Designing a Minibinder for a Corynebacterium Sigma Factor

Our target was a sigma-70 family RNA polymerase sigma factor from Corynebacterium, or possibly one domain of it. The site was largely helical, with hydrophobic side chains lying among charged ones.

Here is the target sequence: MTWDEERECVRRAKSGDGEAFGALWKCAEKKVWAVCLGITSNRSDAEEAIAEAMCKSWQGLDRFLEKSRFSTWLCQIASNICKNKVSRRREFPDSETGTDLASNTTDIGDRVADTQAVRWAVSQLSDEFREAIVLREVGGLAYKEIAIQQGVNIQTVKTRIFRARKALQDLLGGDDATGANTPVPVS

We began with this two-helix minibinder of 67 residues: MSSSRLSKFELAELYLSYAFAQMVERIFEERAAENGDDDDDESSKKEKKYSSFTEKVEKAYKKFRSQ

Predicted starting complex, target first:
Amino acid sequence: MTWDEERECVRRAKSGDGEAFGALWKCAEKKVWAVCLGITSNRSDAEEAIAEAMCKSWQGLDRFLEKSRFSTWLCQIASNICKNKVSRRREFPDSETGTDLASNTTDIGDRVADTQAVRWAVSQLSDEFREAIVLREVGGLAYKEIAIQQGVNIQTVKTRIFRARKALQDLLGGDDATGANTPVPVS
Amino acid sequence: MSSSRLSKFELAELYLSYAFAQMVERIFEERAAENGDDDDDESSKKEKKYSSFTEKVEKAYKKFRSQ
């Protein structure tokens, strides 16, 4: 969907056109789901987050200033929901639902087995680094958009992305017998 | 359902995998550039390792995104 097509759909959705809102969501939903999966590392939490994000985005549509793509705005909403779910899961770590990344991998994840190592490495990042790298690389957010989301200046976001990338490089690039190479299927 | 349609969640998971594969390729491309052309053996080996990973994910993504 082009910028011009999106702006027209947003205008119609703000006027109460539910089909225009549905079209906006259909174009963005893969990205928003992927952001939720990347932040929560938990399929059940991601599914709940996407449903809540749909509701909140419809309710808050008048607050969308259209200074960014619709998908960017949705990812910011979804990220806030995801952070709450991550925080709650830590508060109740012995809950009956699993949080193991491997147990939450779908059949698609198994068919692209090399991605399990990358997803594991991302799950090892601190919350702020993981949110920043996921919003950047999966959500396609500009640094200033991530800065708004995290409540920090742009330079802090650049530092977080740089450090996140270096941490991932170390986790995935290690060639020794320590744990850094263990999750990669090629050894 | 014999072949072929991915659920919305499965497409999202594949999209995540594709985005992460591209990210990793760029990380190791950047590492190779920082080491310069003079140290191409080690940097080239690591770049080839993750280039193959990215190629596998790209093939899977292209196969299923058209559904």

Each design was made from the best so far, the incumbent, and compared with it. All structures and outcomes came from computational prediction, and none was confirmed by experiment.

1. The first substitution was E13L, in the binder's first helix. E13 formed a salt bridge with target R119 and hydrogen-bonded to T106, including its backbone. The design scored far below the incumbent and had no reliable binding pose. Leucine could supply neither the charge nor the hydrogen bonds, which probably explained the loss.

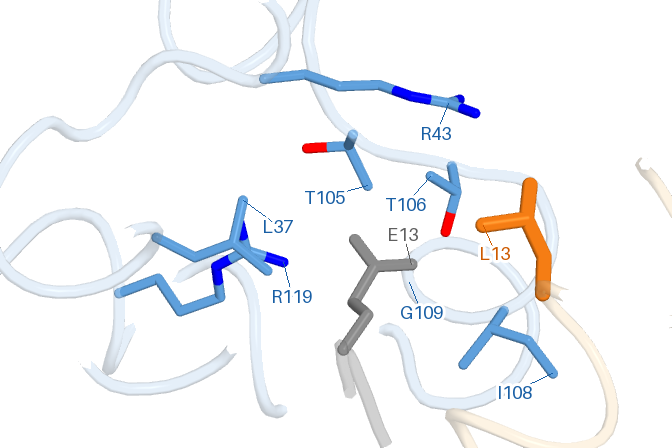
E13L laid onto the earlier pose near target T106 and R119, with the old side chain gray, the new one orange and target residues blue. Throughout, dashed lines are the polar contacts of just the one model drawn; the text counts only contacts that most of the models share.

2. Next came L11K, at a first-helix leucine that rested against target K30. The modelled interaction was essentially unchanged, and the incumbent stayed. The lysine found no lasting partner, and binder V57 lost touch with target V112, so both contacts seemed dispensable.

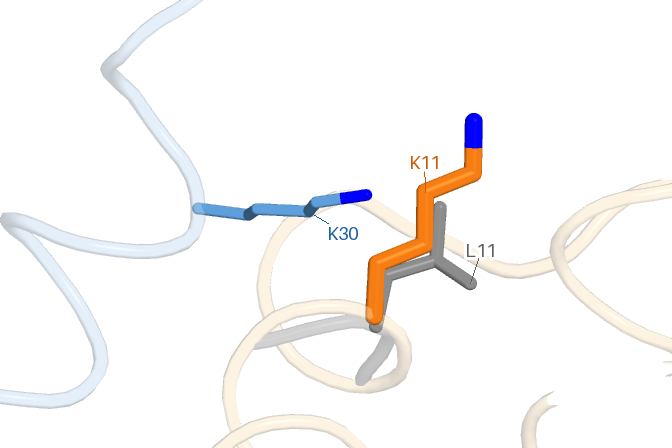
L11K beside target K30.

3. S17N/F20Q/F64Y spanned both helices. Binder F20 sat among target V118, R119, V122, V134 and V138, whereas S17 only grazed T115, and F64 grazed I108 and R111. Predicted binding was far weaker, with no dependable placement. A polar glutamine among valines was a plausible cause, although the substitutions were not separated.

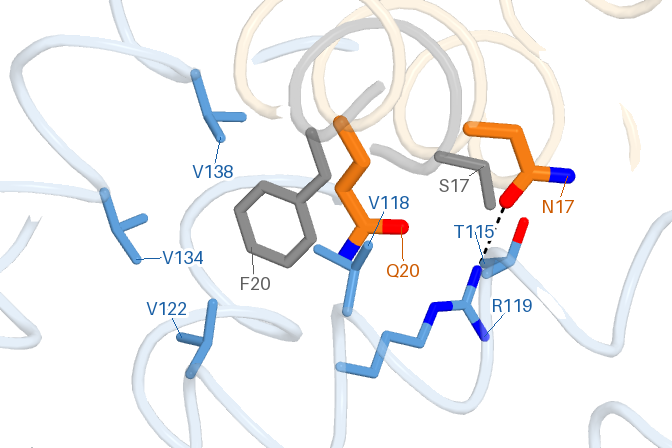
F20Q and S17N with target T115, V118, R119 and V122.

4. In L16F/K46R, the first-helix leucine had touched target A34, L37, G38, R119 and V138, and the second-helix lysine had hydrogen-bonded to the backbone of G173. The pair was computed to be highly unfavorable, leaving the pose uncertain. Phenylalanine may have been too bulky for that enclosed spot, though K46R could have contributed.

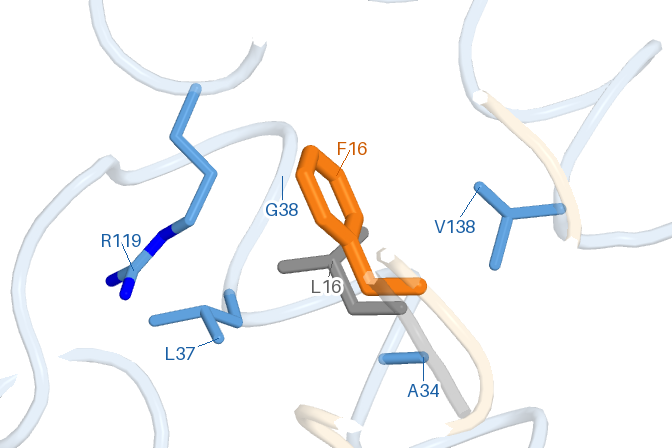
L16F among target A34, L37, G38, R119 and V138.

5. F64W enlarged the second-helix ring that brushed target I108 and R111. This design scored below the incumbent. Tryptophan made no consistent contact, and binder F53 lost its packing against target V118, perhaps because the larger ring shifted the second helix.

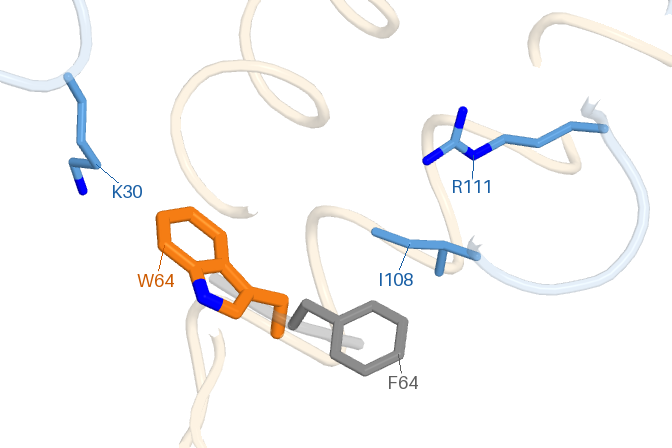
F64W with target K30, I108 and R111.

6. We then came to F9Y/A19M/K49M. Binder F9 lay against target W33, L37, R43 and T106, A19 met V138, and K49, on the second helix, had no regular partner. The design scored about level with the incumbent and was not kept. Y9 retained all but T106, M19 still met V138, and M49 reached target V184 and P185. Binder Y61 gained a hydrogen bond to target K30, while binder Y15 lost V138. Gains and losses may have cancelled.

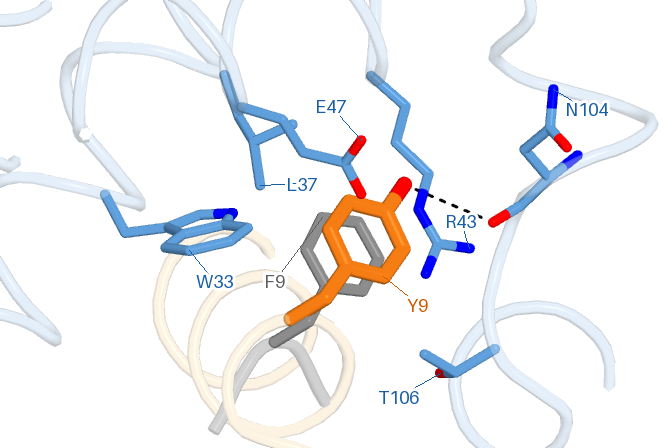
F9Y with target W33, L37, R43 and T106.

7. K8N/Y15V/R26E ran along the first helix. K8 and R26 formed salt bridges with target E29 and E137 respectively, R26 also lay near the like-charged R165, and Y15 covered target K31, A34 and V138. The modelled interaction became much weaker, and no trustworthy pose emerged. Removing charge pairs and aromatic packing together was probably too costly.

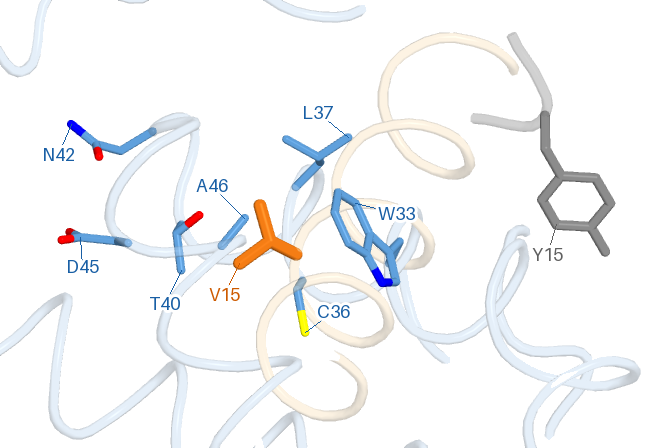
Y15V laid onto the earlier pose, with target W33, C36, L37 and T40 drawn.

8. F9R/E10K/K56F changed the ring lying on target W33 and L37, a glutamate touching target I108, and a second-helix lysine without a stable contact. The design was predicted to bind far more weakly and could not be placed reliably. Exchanging the ring for a positive charge near target R43 was one possible reason.

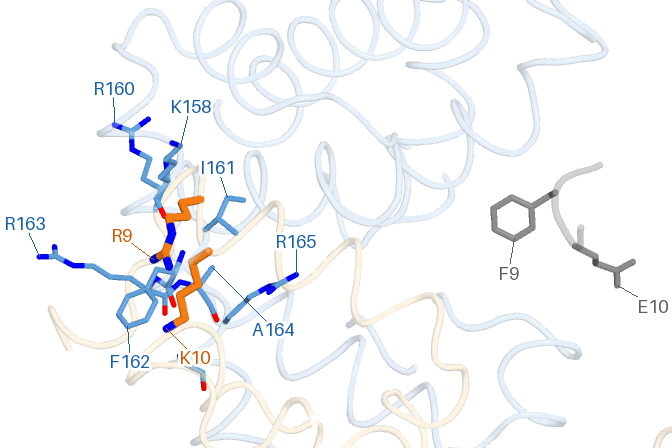
F9R and E10K laid onto the earlier pose, with target K158, R160, R163 and R165 drawn.

9. With E10F/F20L/K46N, the contacts in question were binder E10 on target I108, F20 in the valine patch around V118, and K46 on the G173 backbone. The result fell far below the incumbent. Without a credible pose, the contacts could not tell us which substitution was responsible.

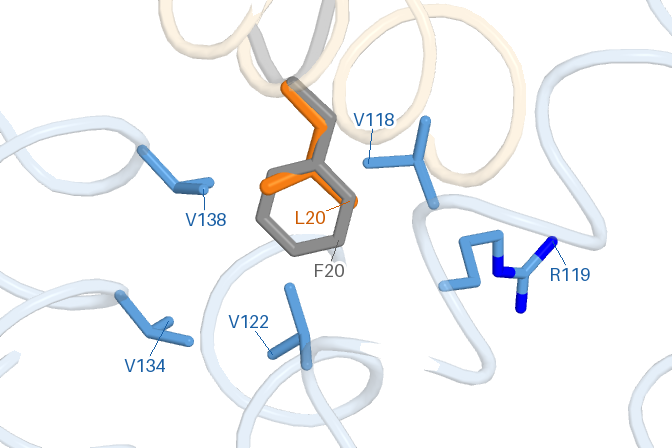
F20L with target V118, R119, V122, V134 and V138.

10. F20L/F28W/A60E put the same leucine in different company. Binder F28, in the first helix, lay against target Q169, L172 and G173, and A60, in the second, skimmed V112. The modelled interaction got stronger, and this became the incumbent. L20 kept V118, R119 and V122, W28 kept its predecessor's partners, and E60 lightly touched R111 and V112. A broader ring or an acid near R111 might have helped, but neither was isolated. Leucine was evidently acceptable here, which cast suspicion on E10F or K46N in design 9.

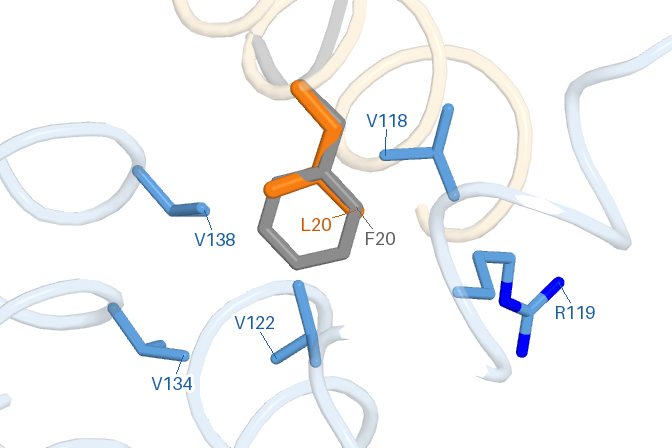
F20L beside target V118, R119, V122, V134 and V138.

11. M23D replaced a first-helix methionine nestled against target I133, E137 and L168. The substitution was computed to be strongly unfavorable, and the binder had no convincing placement. Aspartate presumably paid for burying a charge among hydrophobic residues and for approaching the acidic E137.

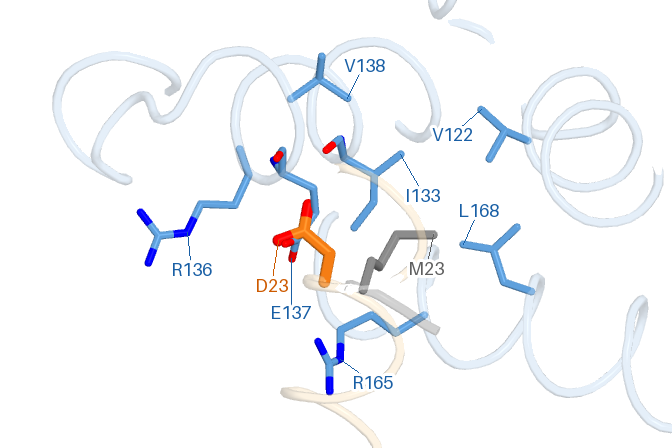
M23D laid onto the earlier pose near target I133, E137 and L168.

12. L6V shortened a residue in the loop before the first helix, where leucine touched target I108. Predicted binding weakened. Valine no longer held that contact, binder E10 moved from target T106 to I108, and T106 also lost its packing with binder F9 and its backbone hydrogen bond with binder E13. The longer leucine may have helped to seat this end.

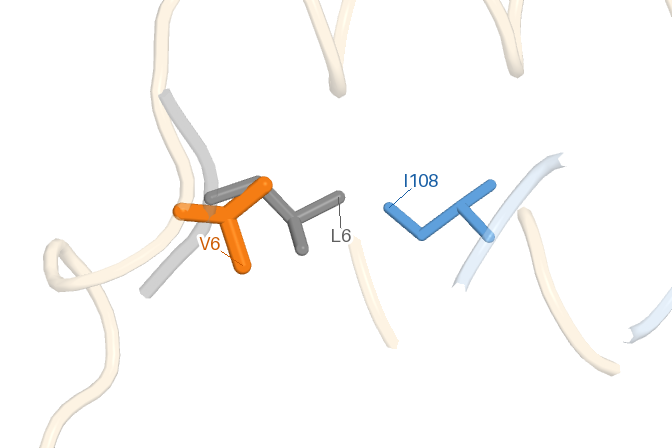
L6V beside target I108.

13. F9Y/A12S/M23L altered binder F9 and A12, which both leaned on target W33, along with the methionine beside I133, E137 and L168. The design scored far below the incumbent, with its pose unresolved. Since F9Y had been tolerated in design 6, one candidate cause was the polar serine against W33.

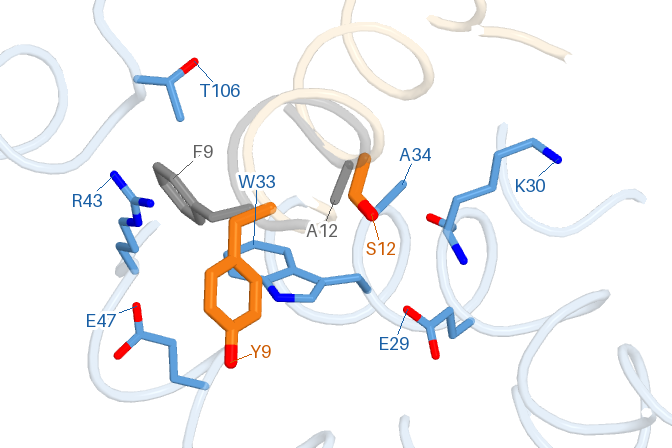
F9Y and A12S with target K30, W33, A34 and R43.

14. M23L was then tried alone, again facing target I133, E137 and L168. It was predicted to bind more tightly and was carried forward. Leucine kept the same partners, although binder L14 lost target I108. A less flexible hydrophobic side chain may have suited this pocket. The loss in design 13 therefore seemed to involve A12S, F9Y or both.

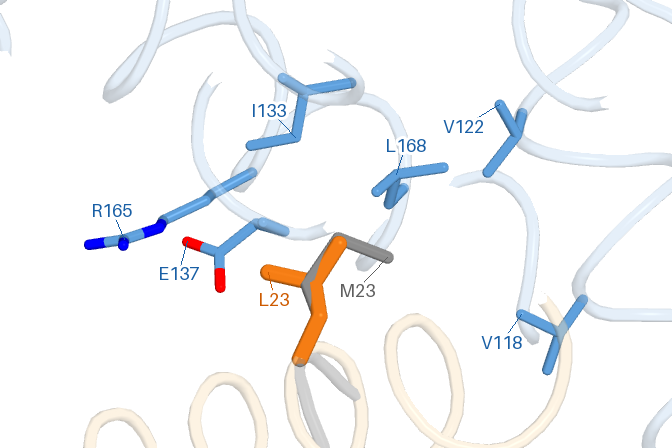
M23L among target I133, E137, R165 and L168.

15. Next was A12Y/Y15Q/K49H. In the incumbent, A12 touched target W33, Y15 lay across K30, K31, A34 and V138, and K49 now formed a salt bridge with D114. The modelled interaction got far weaker, and no firm pose remained. Crowding at position 12, lost aromatic packing and a lost charge pair were all possible causes.

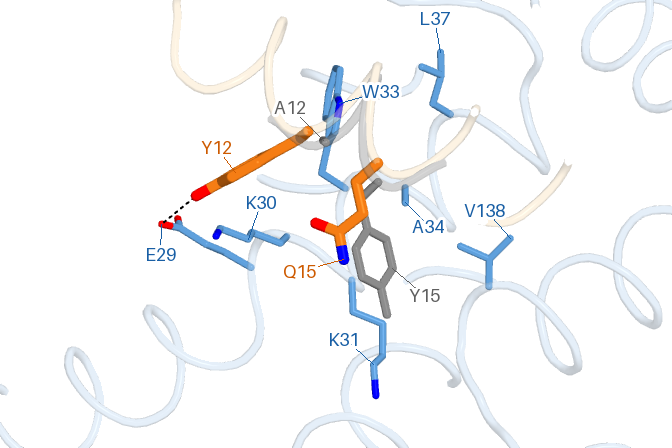
A12Y and Y15Q with target K30, K31, W33, A34 and V138.

16. L16I exchanged the leucine surrounded by target A34, L37, G38, R119 and V138 for its isomer. The computed effect was very unfavorable, with no reliable complex. Isoleucine branches closer to the backbone, so this result, consistent with design 4, suggested that the position needed leucine's shape as well as its hydrophobicity.

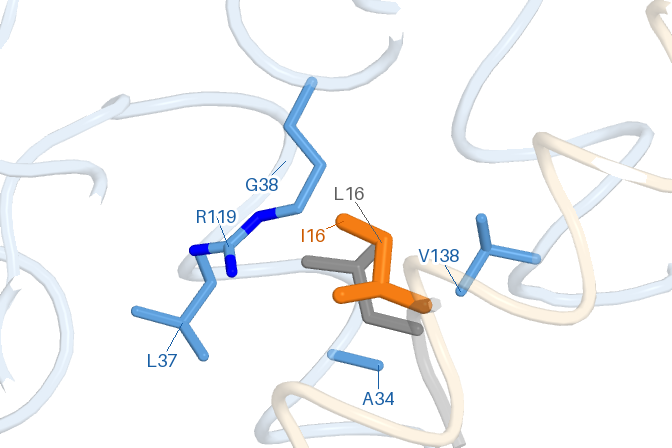
L16I among target A34, L37, G38, R119 and V138.

17. F64Y added a hydroxyl to a second-helix ring that by now had no persistent target contact. The design scored above the incumbent and replaced it. Tyrosine made no lasting contact either. A like-charge approach between binder E42 and target D176 disappeared, but the contacts offered no clear explanation for the gain.

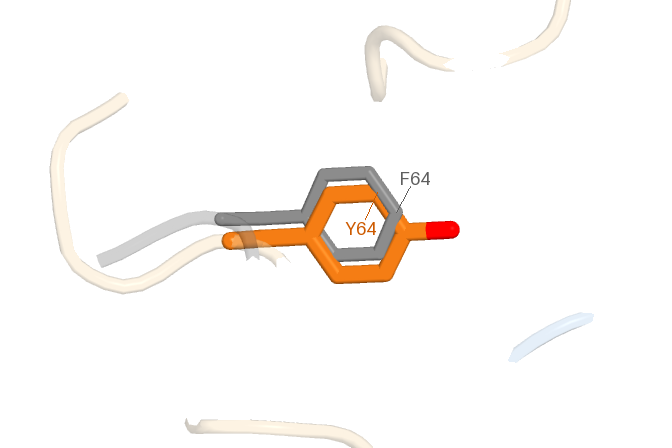
F64Y, with no target residue close enough to be drawn.

18. S17D/R31K returned to the first helix, where S17 brushed target T115 and R31 rested on Q169. The pair was computed to be favorable and was kept. D17 packed against T115 and formed a salt bridge with R119, while K31 retained Q169 but approached the like-charged K166. Binder Y61 gained a hydrogen bond to target K30, and packing against target T105 and T106 was lost. The new salt bridge was the likeliest benefit, although S17D was never tested alone.

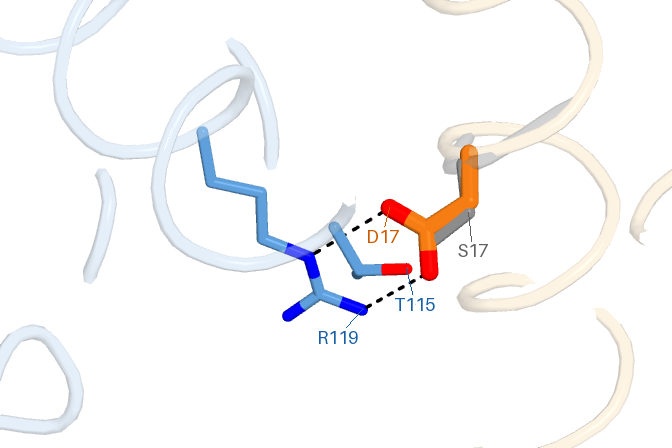
S17D with target T115 and R119.

Design 18 was the best overall, carrying S17D/F20L/M23L/F28W/R31K/A60E/F64Y. It was predicted to bind far more tightly than the starting design, and its interface was modelled with confidence.

Here is its sequence: MSSSRLSKFELAELYLDYALAQLVERIWEEKAAENGDDDDDESSKKEKKYSSFTEKVEKEYKKYRSQ

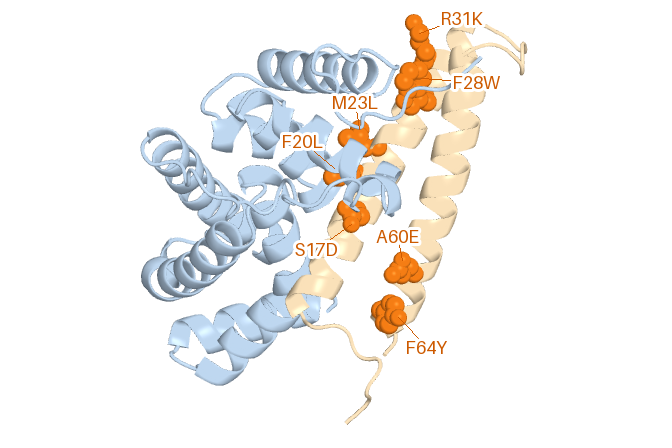
The whole final complex, with the target pale blue, the binder pale orange and side chains that differ from the start as orange spheres.

So what did this target want from a binder? The predictions favored a long helix with a closely fitted hydrophobic face. At one end, aromatic binder residues at 9 and 15 and a small alanine at 12 covered the target helix around W33, while leucine at 16 sat between target L37 and V138. Farther along, binder L20, L23, V24, I27 and W28 followed the surface from target V118 and V122 to L168 and G173.

They also favored complementary charges beside that face: binder acids at 13 and 17 for target R119, K8 for target E29, and R26 for target E137. The second helix added K46 near the backbone of target L172, K49 and F53 at D114, and Y61 at K30. Away from the interface, position 64 did best as tyrosine and worst as tryptophan.

The clearest things to avoid were replacing the acid at binder position 13 with a hydrophobic residue, changing the branching at 16, putting an acid at 23 and shortening L6. Polar replacements at 12, 15 and 20, or a positive charge at 9, also looked unfavorable in the predictions, though that evidence came only from combined substitutions.